# Reshaping a nanobody against a DUF2059 domain protein

The target was a DUF2059 domain-containing protein from Candidatus Saccharibacteria, possibly represented here by a single domain.

Target sequence: MFQLDDKFFEGIGIERMSPEEAAVFKQHVQEELEARIGERIMDGFSSEKLEEFEQIMDDAPGFVDNWLRLNVPDFRNDKTFAALVQNNNGQETRQVISEFASLKWLEINRPDFNQISMLVIKEMQDELKANIDKIFS

The binder was a nanobody, numbered sequentially along its chain and not by an antibody scheme.

Starting sequence: QVQLQESGGGLVQAGGSLRLSCAASGSISSLNLWTWYRQAPGKQREWVATMFSGGSTYYASSVEGRFTLSRDNAKNTVYLQMNSLKPEDTAVYYCNLMESLVGYWGQGTQVTVSS

Structure prediction before any mutation:
């Protein structure tokens, strides 16, 4: 998932906030970004595809392993999987496997994910610039 | 369109307690942020405390341990419980609701703490 950096916030007047307030505001904006991207990337999928994704995210019994066997049969050699395991102290937990399958599902079903995410980021930055004075008024 | 109404301000002696309320009229989205600010005469507005829609709360260091946020979702209302009040807590307290990226402000409620 995209993380907003300091450059995103520099153009909107966040320096008017104390460090404590700014941290809370950035967390809210990050949560809003994730919600908007999630909504936009799920738009237009059939109920069958949405069910598939939910079962992967929930690590439904037997579902993720079968899905990976059919769609990413050599997944333990995937660079993304290796990175997730490394970030989890070298441990290949069910959560890591489910997270990986979720990322692969998105790659297969939404190859325009990065384009959508960058569009949402720009829309949010424009919206913040338009409304920042109301936040401080 | 959301309108906010603060209440619960007043005069209290140092060491006392007050509970502020902020009630929203109208429909609010599930992703929201409730914030209390305060402004003393001649000073800039100060961030006091924030509650995320998921229930997580954050407090300015000047009030942490003394102030507590809570909410009643059925009434679209948040509360600021202010304990161990000090004269430096004297200010107009403002409620802000941030819904998505749009903020709504209340009119403010006066809190006065006498020594």
């Amino acid at each position: 998932m995209f993380q907003l950096d300091d450059k995103f916030f520099e153009g909107i007047g966040i320096e008017r906030m104390s460090p404590e307030e700014a941290a809370v505001f950035k967390q809210h904006v990050q949560e809003e970004l994730e919600a908007r991207i999630g909504e936009r990337i799920m738009d237009g999928f059939s109920s069958e595809k949405l069910e598939e994704f939910e079962q992967i995210m929930d690590d439904a019994p037997g579902f993720v392993d079968n899905w990976l066997r059919l769609n990413v049969p050599d997944f333990r050699n995937d660079k993304t999987f290796a990175a997730l395991v490394q970030n989890n102290n070298g441990q290949e937990t069910r959560q890591v496997i489910s997270e990986f399958a979720s990322l692969k599902w998105l790659e297969i079903n939404r190859p325009d994910f990065n384009q959508i995410s960058m569009l949402v980021i720009k829309e949010m930055q424009d919206e913040l610039k338009a409304n920042i004075d109301k936040i401080f008024s | 369109q959301v309108q906010l109404q603060e209440s619960g301000g007043g005069l209290v002696q140092a060491g006392g307690s007050l509970r502020l309320s902020c009630a929203a009229s109208g429909s609010i989205s599930s992703l929201n942020l409730w914030t209390w600010y305060r402004q003393a005469p001649g000073k800039q507005r100060e961030w006091v405390a924030t509650m995320f829609s998921g229930g997580s709360t954050y407090y300015a260091s000047s009030v942490e341990g003394r102030f507590t946020l809570s909410r009643d979702n059925a009434k679209n209302t948040v509360y600021l419980q202010m304990n161990s009040l000090k004269p430096e807590d004297t200010a107009v307290y403002y409620c802000n609701l941030m819904e998505s990226l749009v903020g709504y402000w209340g009119q403010g409620t006066q809190v006065t703490v006498s020594s």

The site was mostly helical and drew on two stretches of the target. One ran from S18 to E39 and mixed glutamates with V24, F25, H28, V29 and R36. The other ran from M124 to the C-terminal S137.

All structures and binding effects here were computed, not measured, and may be mistaken. Each variant was built on and compared with the parent sequence, meaning the best design up to that point.

## The CDR loops along the target's H28 helix

The first variant changed L to P at position 33 in CDR1 and L to N at position 101 in CDR3, and the modelled interface deteriorated sharply. Binder L33 had rested against target H28, while L101 had nestled among target E32, M124, E127 and L128, spanning both stretches of the site. No reliable placement emerged for the variant. Proline constrains the backbone and asparagine is a polar substitute for leucine, so either could have been responsible.

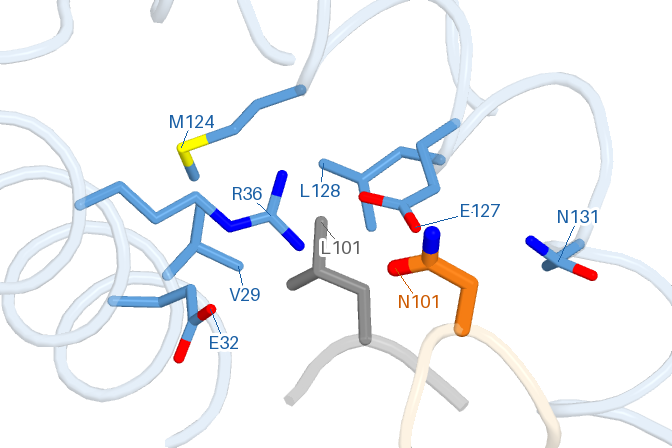
L to N at position 101, overlaid on the parent's pose near target E32, M124 and L128, with the old side chain gray, the new one orange and target residues blue. Here and below, any dashes link polar atoms that lie close in one sampled model; the description keeps to bonds found in a majority of the models.

Swapping M to S at position 98 and S to E at position 100, both in CDR3, made the modelled interface deteriorate. Binder M98 had lain against target F25, H28 and I135. S100 had hydrogen-bonded to target E32 and R36, and through its backbone to H28. The variant's position was uncertain, but serine offers little nonpolar surface, and a glutamate might have been repelled by target E32.

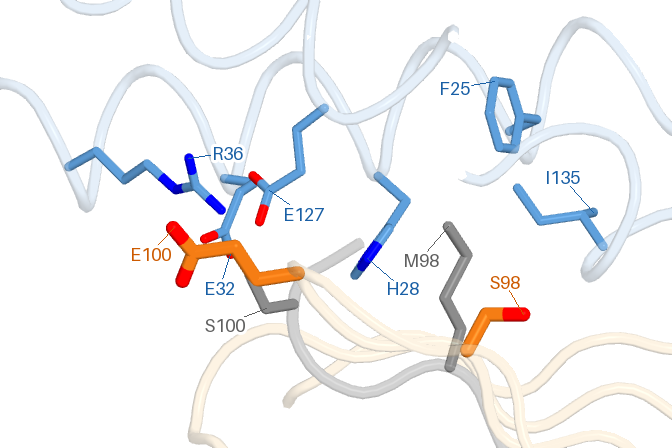
M to S at position 98 and S to E at position 100, overlaid on the parent's pose near target F25, H28, E32 and R36.

With F to V at position 52 in CDR2 and S to D at position 100, the modelled interface held about steady. Binder F52 had covered target V24, Q27, H28 and E31, whereas valine only grazed V24. The aspartate formed a salt bridge with target R36 but also sat near the like charge of E32. Gains and losses may have cancelled, and the parent sequence was kept.

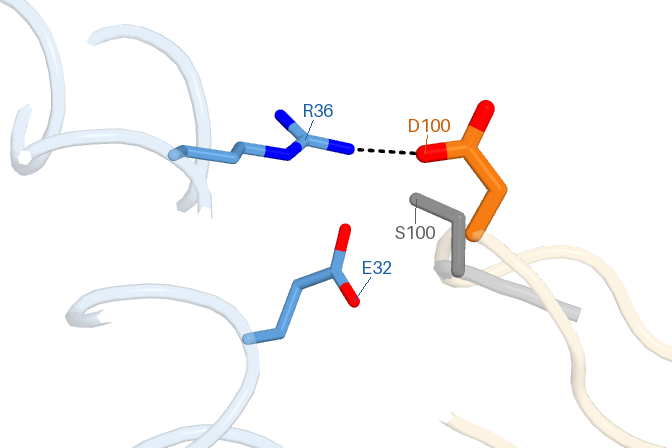
S to D at position 100, with target E32 and R36.

A steep deterioration of the modelled interface followed L to I at position 33 and L to P at position 101. The variant could not be placed with confidence. Isoleucine preserves the greasy character that had met target H28, though it branches closer to the backbone. Proline cannot reach as far as leucine toward target M124 and L128, and it may also have distorted CDR3.

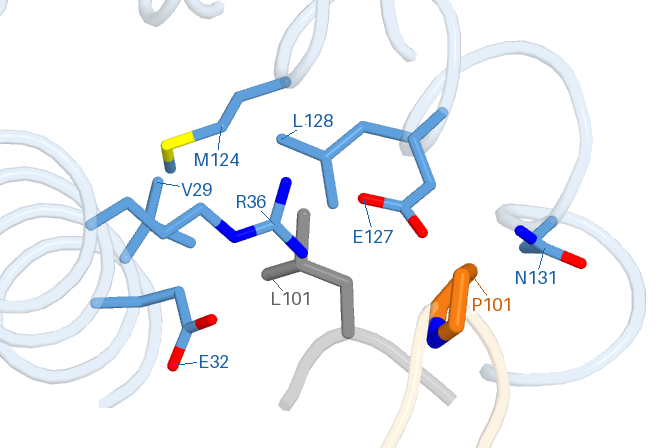
L to P at position 101, overlaid on the parent's pose near target E32, M124 and L128.

Next came L to H at position 31 in CDR1 and S to R at position 100, and the modelled interface improved. Binder L31 had simply leaned on target E32. Histidine hydrogen-bonded to that glutamate and extended its contact to target H28 and E31. Arginine kept the backbone bond to H28, lay along target E32 and formed salt bridges with E32 and E39, despite approaching the positive R36. Both swaps plausibly suited this acidic surface, and both entered the parent sequence.

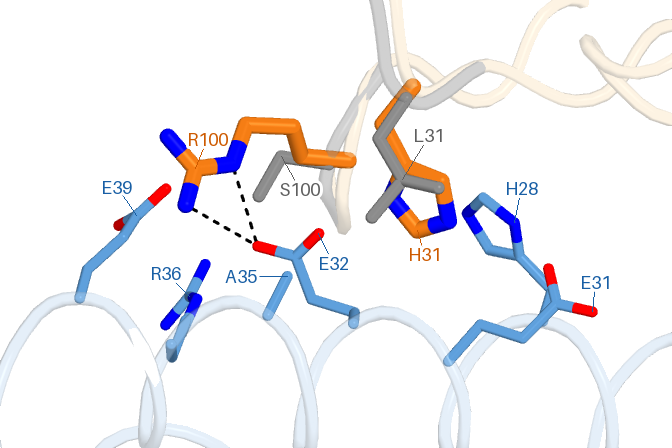
L to H at position 31 and S to R at position 100, with target H28, E31, E32, R36 and E39.

The modelled interface deteriorated when H to I at position 31 was paired with M to V at position 98. Isoleucine touched only target E31 and could not replace histidine's hydrogen bond to E32. Valine scarcely reached target F25, H28 and I135, although binder L33 gained contact with F25. Binder R100 also lost its backbone bond to target H28 and its grip on E32, so the cost may have spread beyond the swapped positions.

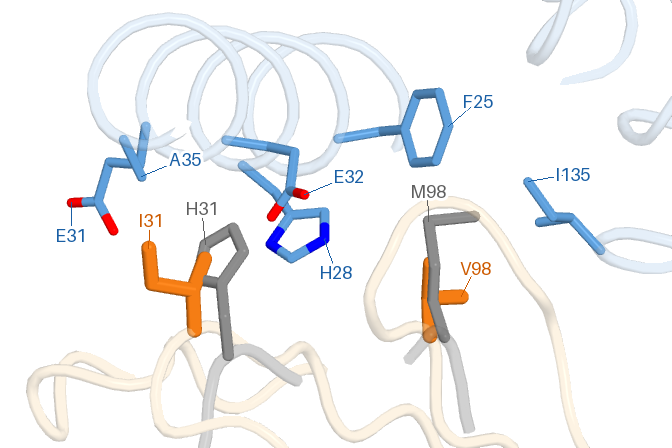
H to I at position 31 and M to V at position 98, with target F25, H28, E31, E32 and I135.

Changing N to Y at position 32 in CDR1 and V to T at position 102 in CDR3 improved the modelled interface. Old and new side chains alike only brushed the target, position 32 at H28 and position 102 at E127. Binder L101 gained a contact with target R36, but the contacts did little to explain the result. Both swaps were carried forward.

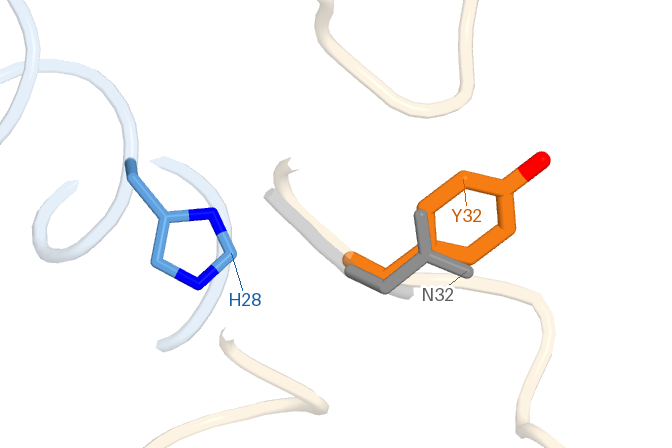
N to Y at position 32, with target H28.

## CDR3 and its neighbours between the two target stretches

The pairing of L to H at position 101 with T to R at position 102 caused the modelled interface to deteriorate severely. No dependable pose was found. Histidine put a polar ring where leucine had fitted against target M124, L128 and, presumably, the carbon-rich stems of E32, R36 and E127. Arginine added bulk and charge next door, and the two effects could not be separated.

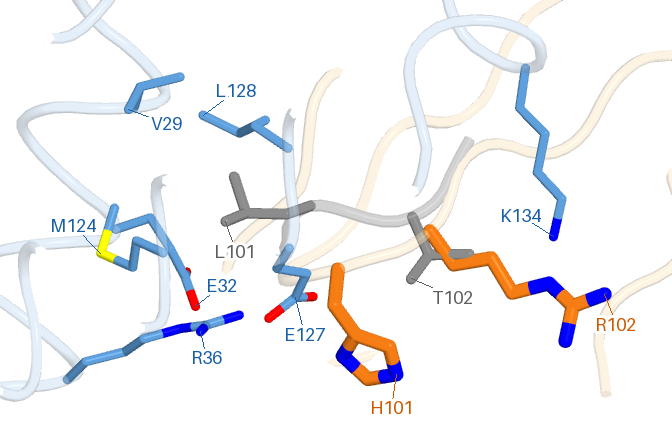
L to H at position 101 and T to R at position 102, overlaid on the parent's pose near target M124, E127, L128 and K134.

After R to K at position 100 and L to E at position 101, the modelled interface again deteriorated greatly, leaving the binder's placement unresolved. Lysine retained the positive charge that had paired with target E32 and E39. Glutamate seemed the likelier problem, since it would bring a negative charge into a partly buried space bordered by target E32 and E127.

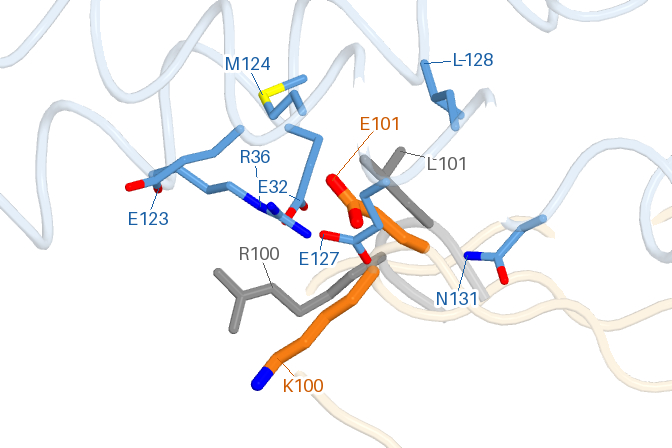
R to K at position 100 and L to E at position 101, overlaid on the parent's pose near target E32, R36 and E127.

A variant with T to L at position 50 in CDR2 and L to T at position 101 showed a large deterioration in the modelled interface. Its pose was too uncertain to read. Binder T50 had sat against target V24, where leucine would be chemically suitable but perhaps crowded. At position 101, the shorter, more polar threonine probably could not fill the space beside target M124 and L128.

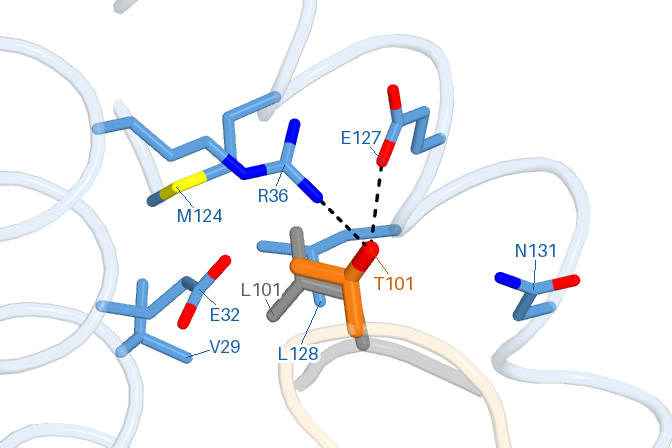
L to T at position 101, with target V29, E32, M124 and L128.

Replacing Y with W at position 58 in CDR2 and M with E at position 98 made the modelled interface deteriorate markedly. Binder Y58 had rested on target V24, and tryptophan might have needed more room there. Glutamate would have placed a charge against the nonpolar target F25 and I135, which is usually costly without a partner. With no trustworthy pose, both explanations remained tentative.

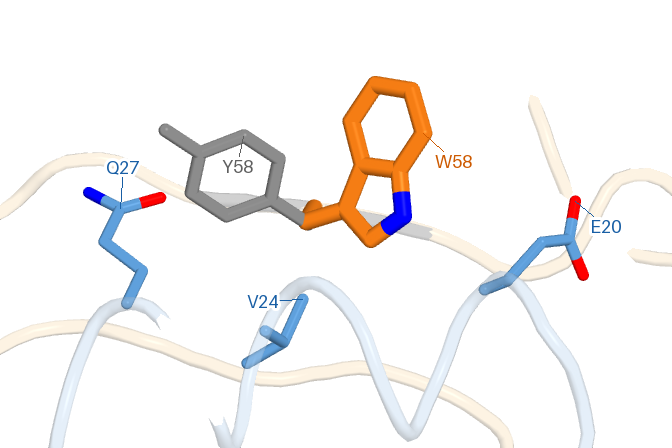
Y to W at position 58, overlaid on the parent's pose near target E20, V24 and Q27.

For H to Y at position 31 with Y to M at position 58, the modelled interface deteriorated heavily. In the parent sequence, H31 by now hydrogen-bonded to both target E31 and E32 and touched H28. Tyrosine gave these up and met target A35 instead. Methionine preserved position 58's contact with target V24, and binder W47 gained one there, but F52 lost target E31 and L101 lost target R36. The missing histidine bonds offered the most direct explanation.

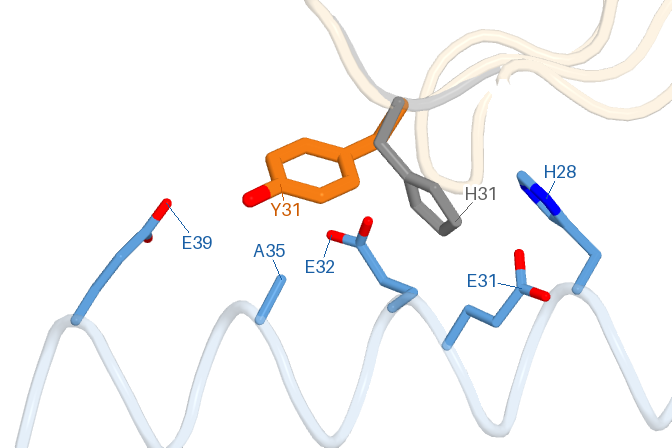
H to Y at position 31, with target H28, E31, E32 and A35.

Combining M to L at position 98 with L to S at position 101 brought a major deterioration of the modelled interface, and no credible pose. Leucine was a conservative replacement beside target F25 and I135. Serine removed most of the side chain that had reached target M124 and L128, making it the more suspect swap.

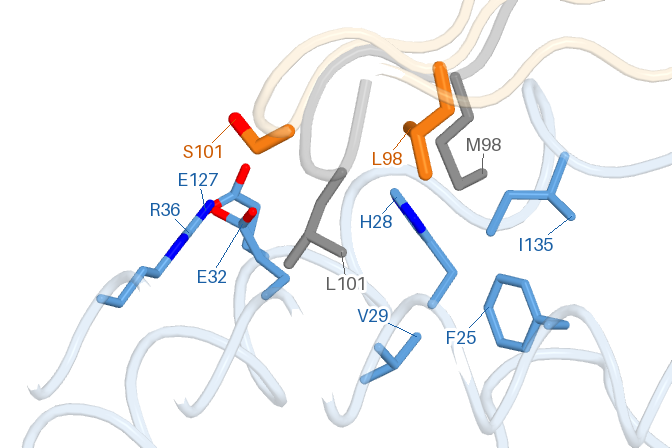
M to L at position 98 and L to S at position 101, overlaid on the parent's pose near target F25, H28, E32 and I135.

The modelled interface also deteriorated badly with R to M at position 100 and L to A at position 101. The binder's position was again unclear. Methionine is long but uncharged, so it could not reproduce the salt bridges to target E32 and E39. Alanine is nonpolar but was probably too small to stand in for leucine.

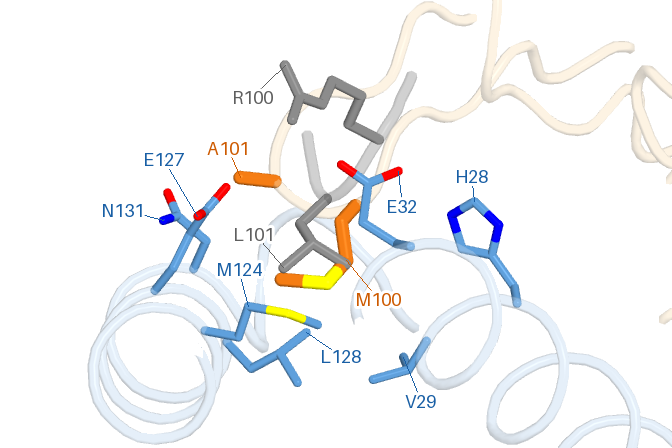
R to M at position 100 and L to A at position 101, with target H28, E32, M124 and L128.

Swaps of H to F at position 31 and L to M at position 101 left the modelled interface much deteriorated. Phenylalanine, like tyrosine before it, met target A35 and made none of histidine's hydrogen bonds. Methionine touched target V29, E32 and L128 but lost R36, M124 and E127. Shape may therefore have mattered as well as greasiness at position 101, although the histidine's removal could have accounted for much of the decline.

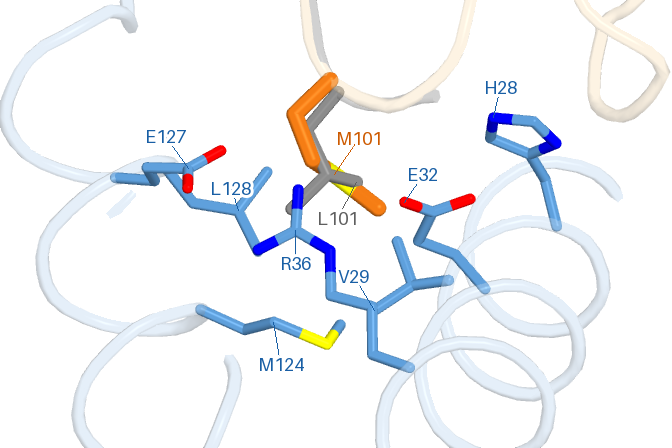
L to M at position 101, with target V29, E32, M124 and L128.

## CDR2 and CDR3 on either side of target H28

When F to L at position 52 accompanied L to K at position 101, the modelled interface deteriorated drastically. The binder shifted on the target. Leucine at 52 retained only target H28 from phenylalanine's footprint, and lysine merely skimmed target E127 and N131, suggesting that its charge was poorly accommodated in the space L101 had filled. Binder H31 also lost its hold on target H28 and E31.

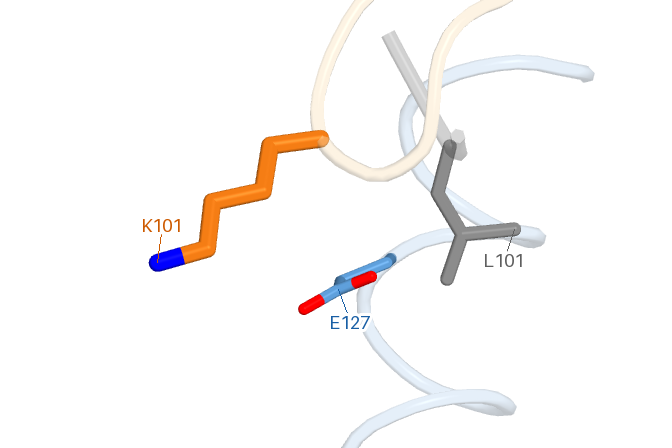
L to K at position 101 beside target E127, with the old binder overlaid on the new pose.

Introducing R to Y at position 100 and L to Y at position 101 produced a pronounced deterioration in the modelled interface. No convincing arrangement was obtained. The first tyrosine removed the charge that had engaged target E32 and E39, and the second may have been too bulky for the space beside target M124 and L128.

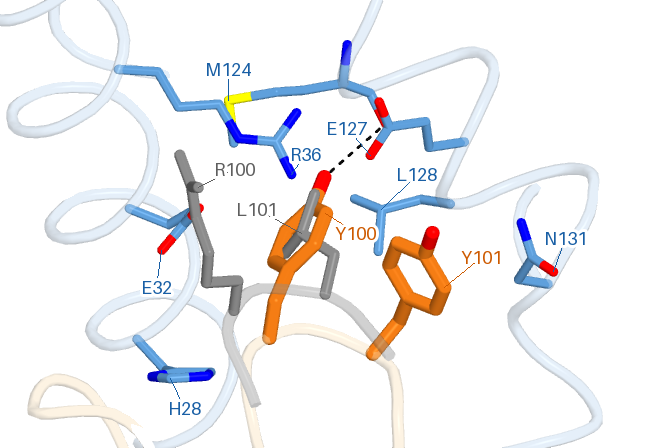
R to Y at position 100 and L to Y at position 101, with target E32, R36, M124 and L128.

With F to K at position 52 and M to V at position 98, the modelled interface improved. Lysine kept the contact with target V24 and added a hydrogen bond to Q27 and a salt bridge with E31, its carbon stem and charged tip seemingly matching that mixed surface. Valine again only brushed target F25, H28 and I135. Meanwhile binder L33 gained target V24 and F25, and L101 gained target V29, though T50 lost V24 and R100 lost its bridge to E39. The same valine had appeared in a weaker variant, which pointed toward the lysine without isolating it. Both swaps were kept.

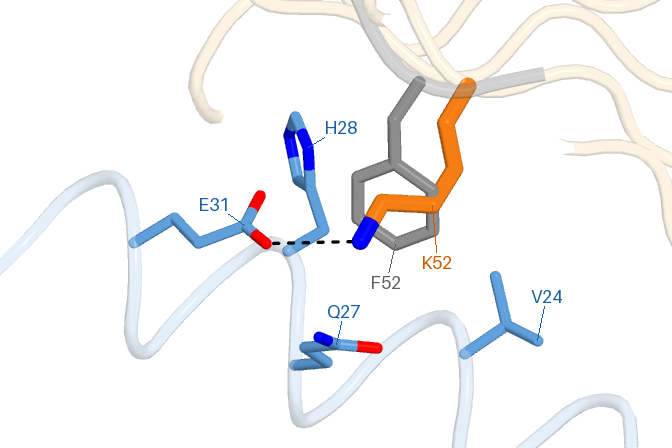
F to K at position 52, with target V24, Q27, H28 and E31.

## The whole interface

That variant was the best overall, carrying H31, Y32, K52, V98, R100 and T102 as its changes. Its modelled interface improved greatly over the start, although the predicted arrangement was only moderately confident.

Final sequence: QVQLQESGGGLVQAGGSLRLSCAASGSISSHYLWTWYRQAPGKQREWVATMKSGGSTYYASSVEGRFTLSRDNAKNTVYLQMNSLKPEDTAVYYCNLVERLTGYWGQGTQVTVSS

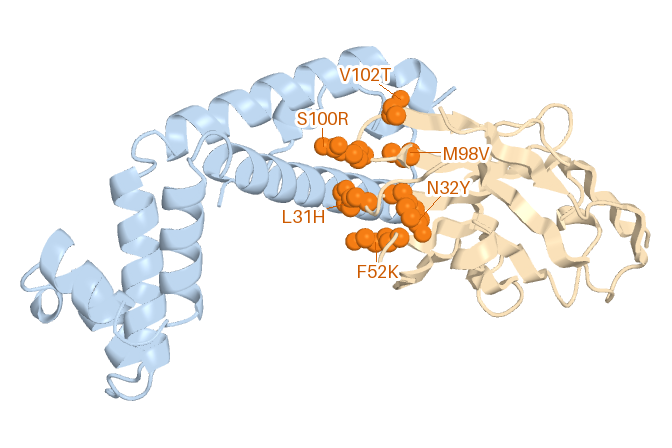
The final complex, with the target pale blue, the binder pale orange and side chains that differ from the start shown as orange spheres.

## What the predictions favored at this site

The predictions favored leucine at binder position 101, seated among target V29, E32, R36, M124, E127 and L128. Every variant that replaced it deteriorated sharply, whether the newcomer was small, polar, charged, aromatic or methionine, though each also carried a second swap.

Along the target's acidic helix face, they favored hydrogen-bond donors and positive charges: binder H31 against target H28, E31 and E32, K52 reaching Q27 and E31, and R100 pairing with E32. Variants with isoleucine or a larger aromatic ring at position 31 fared worse, and those with an acid at position 100 brought no gain.

Around target V24 and F25, the favored design kept nonpolar contact through binder L33, with Y58 also on V24. Position 98 could accommodate methionine or valine, whereas variants with serine or glutamate there deteriorated. The unchanged framework completed the interface, with binder Y37 and W47 at target E21, and R45 and W105 hydrogen-bonding to the backbone near the target's C-terminus. Overall, the predictions favored preserving the nonpolar contacts, avoiding charge or proline within them, and offering complementary polar groups to the surrounding glutamates.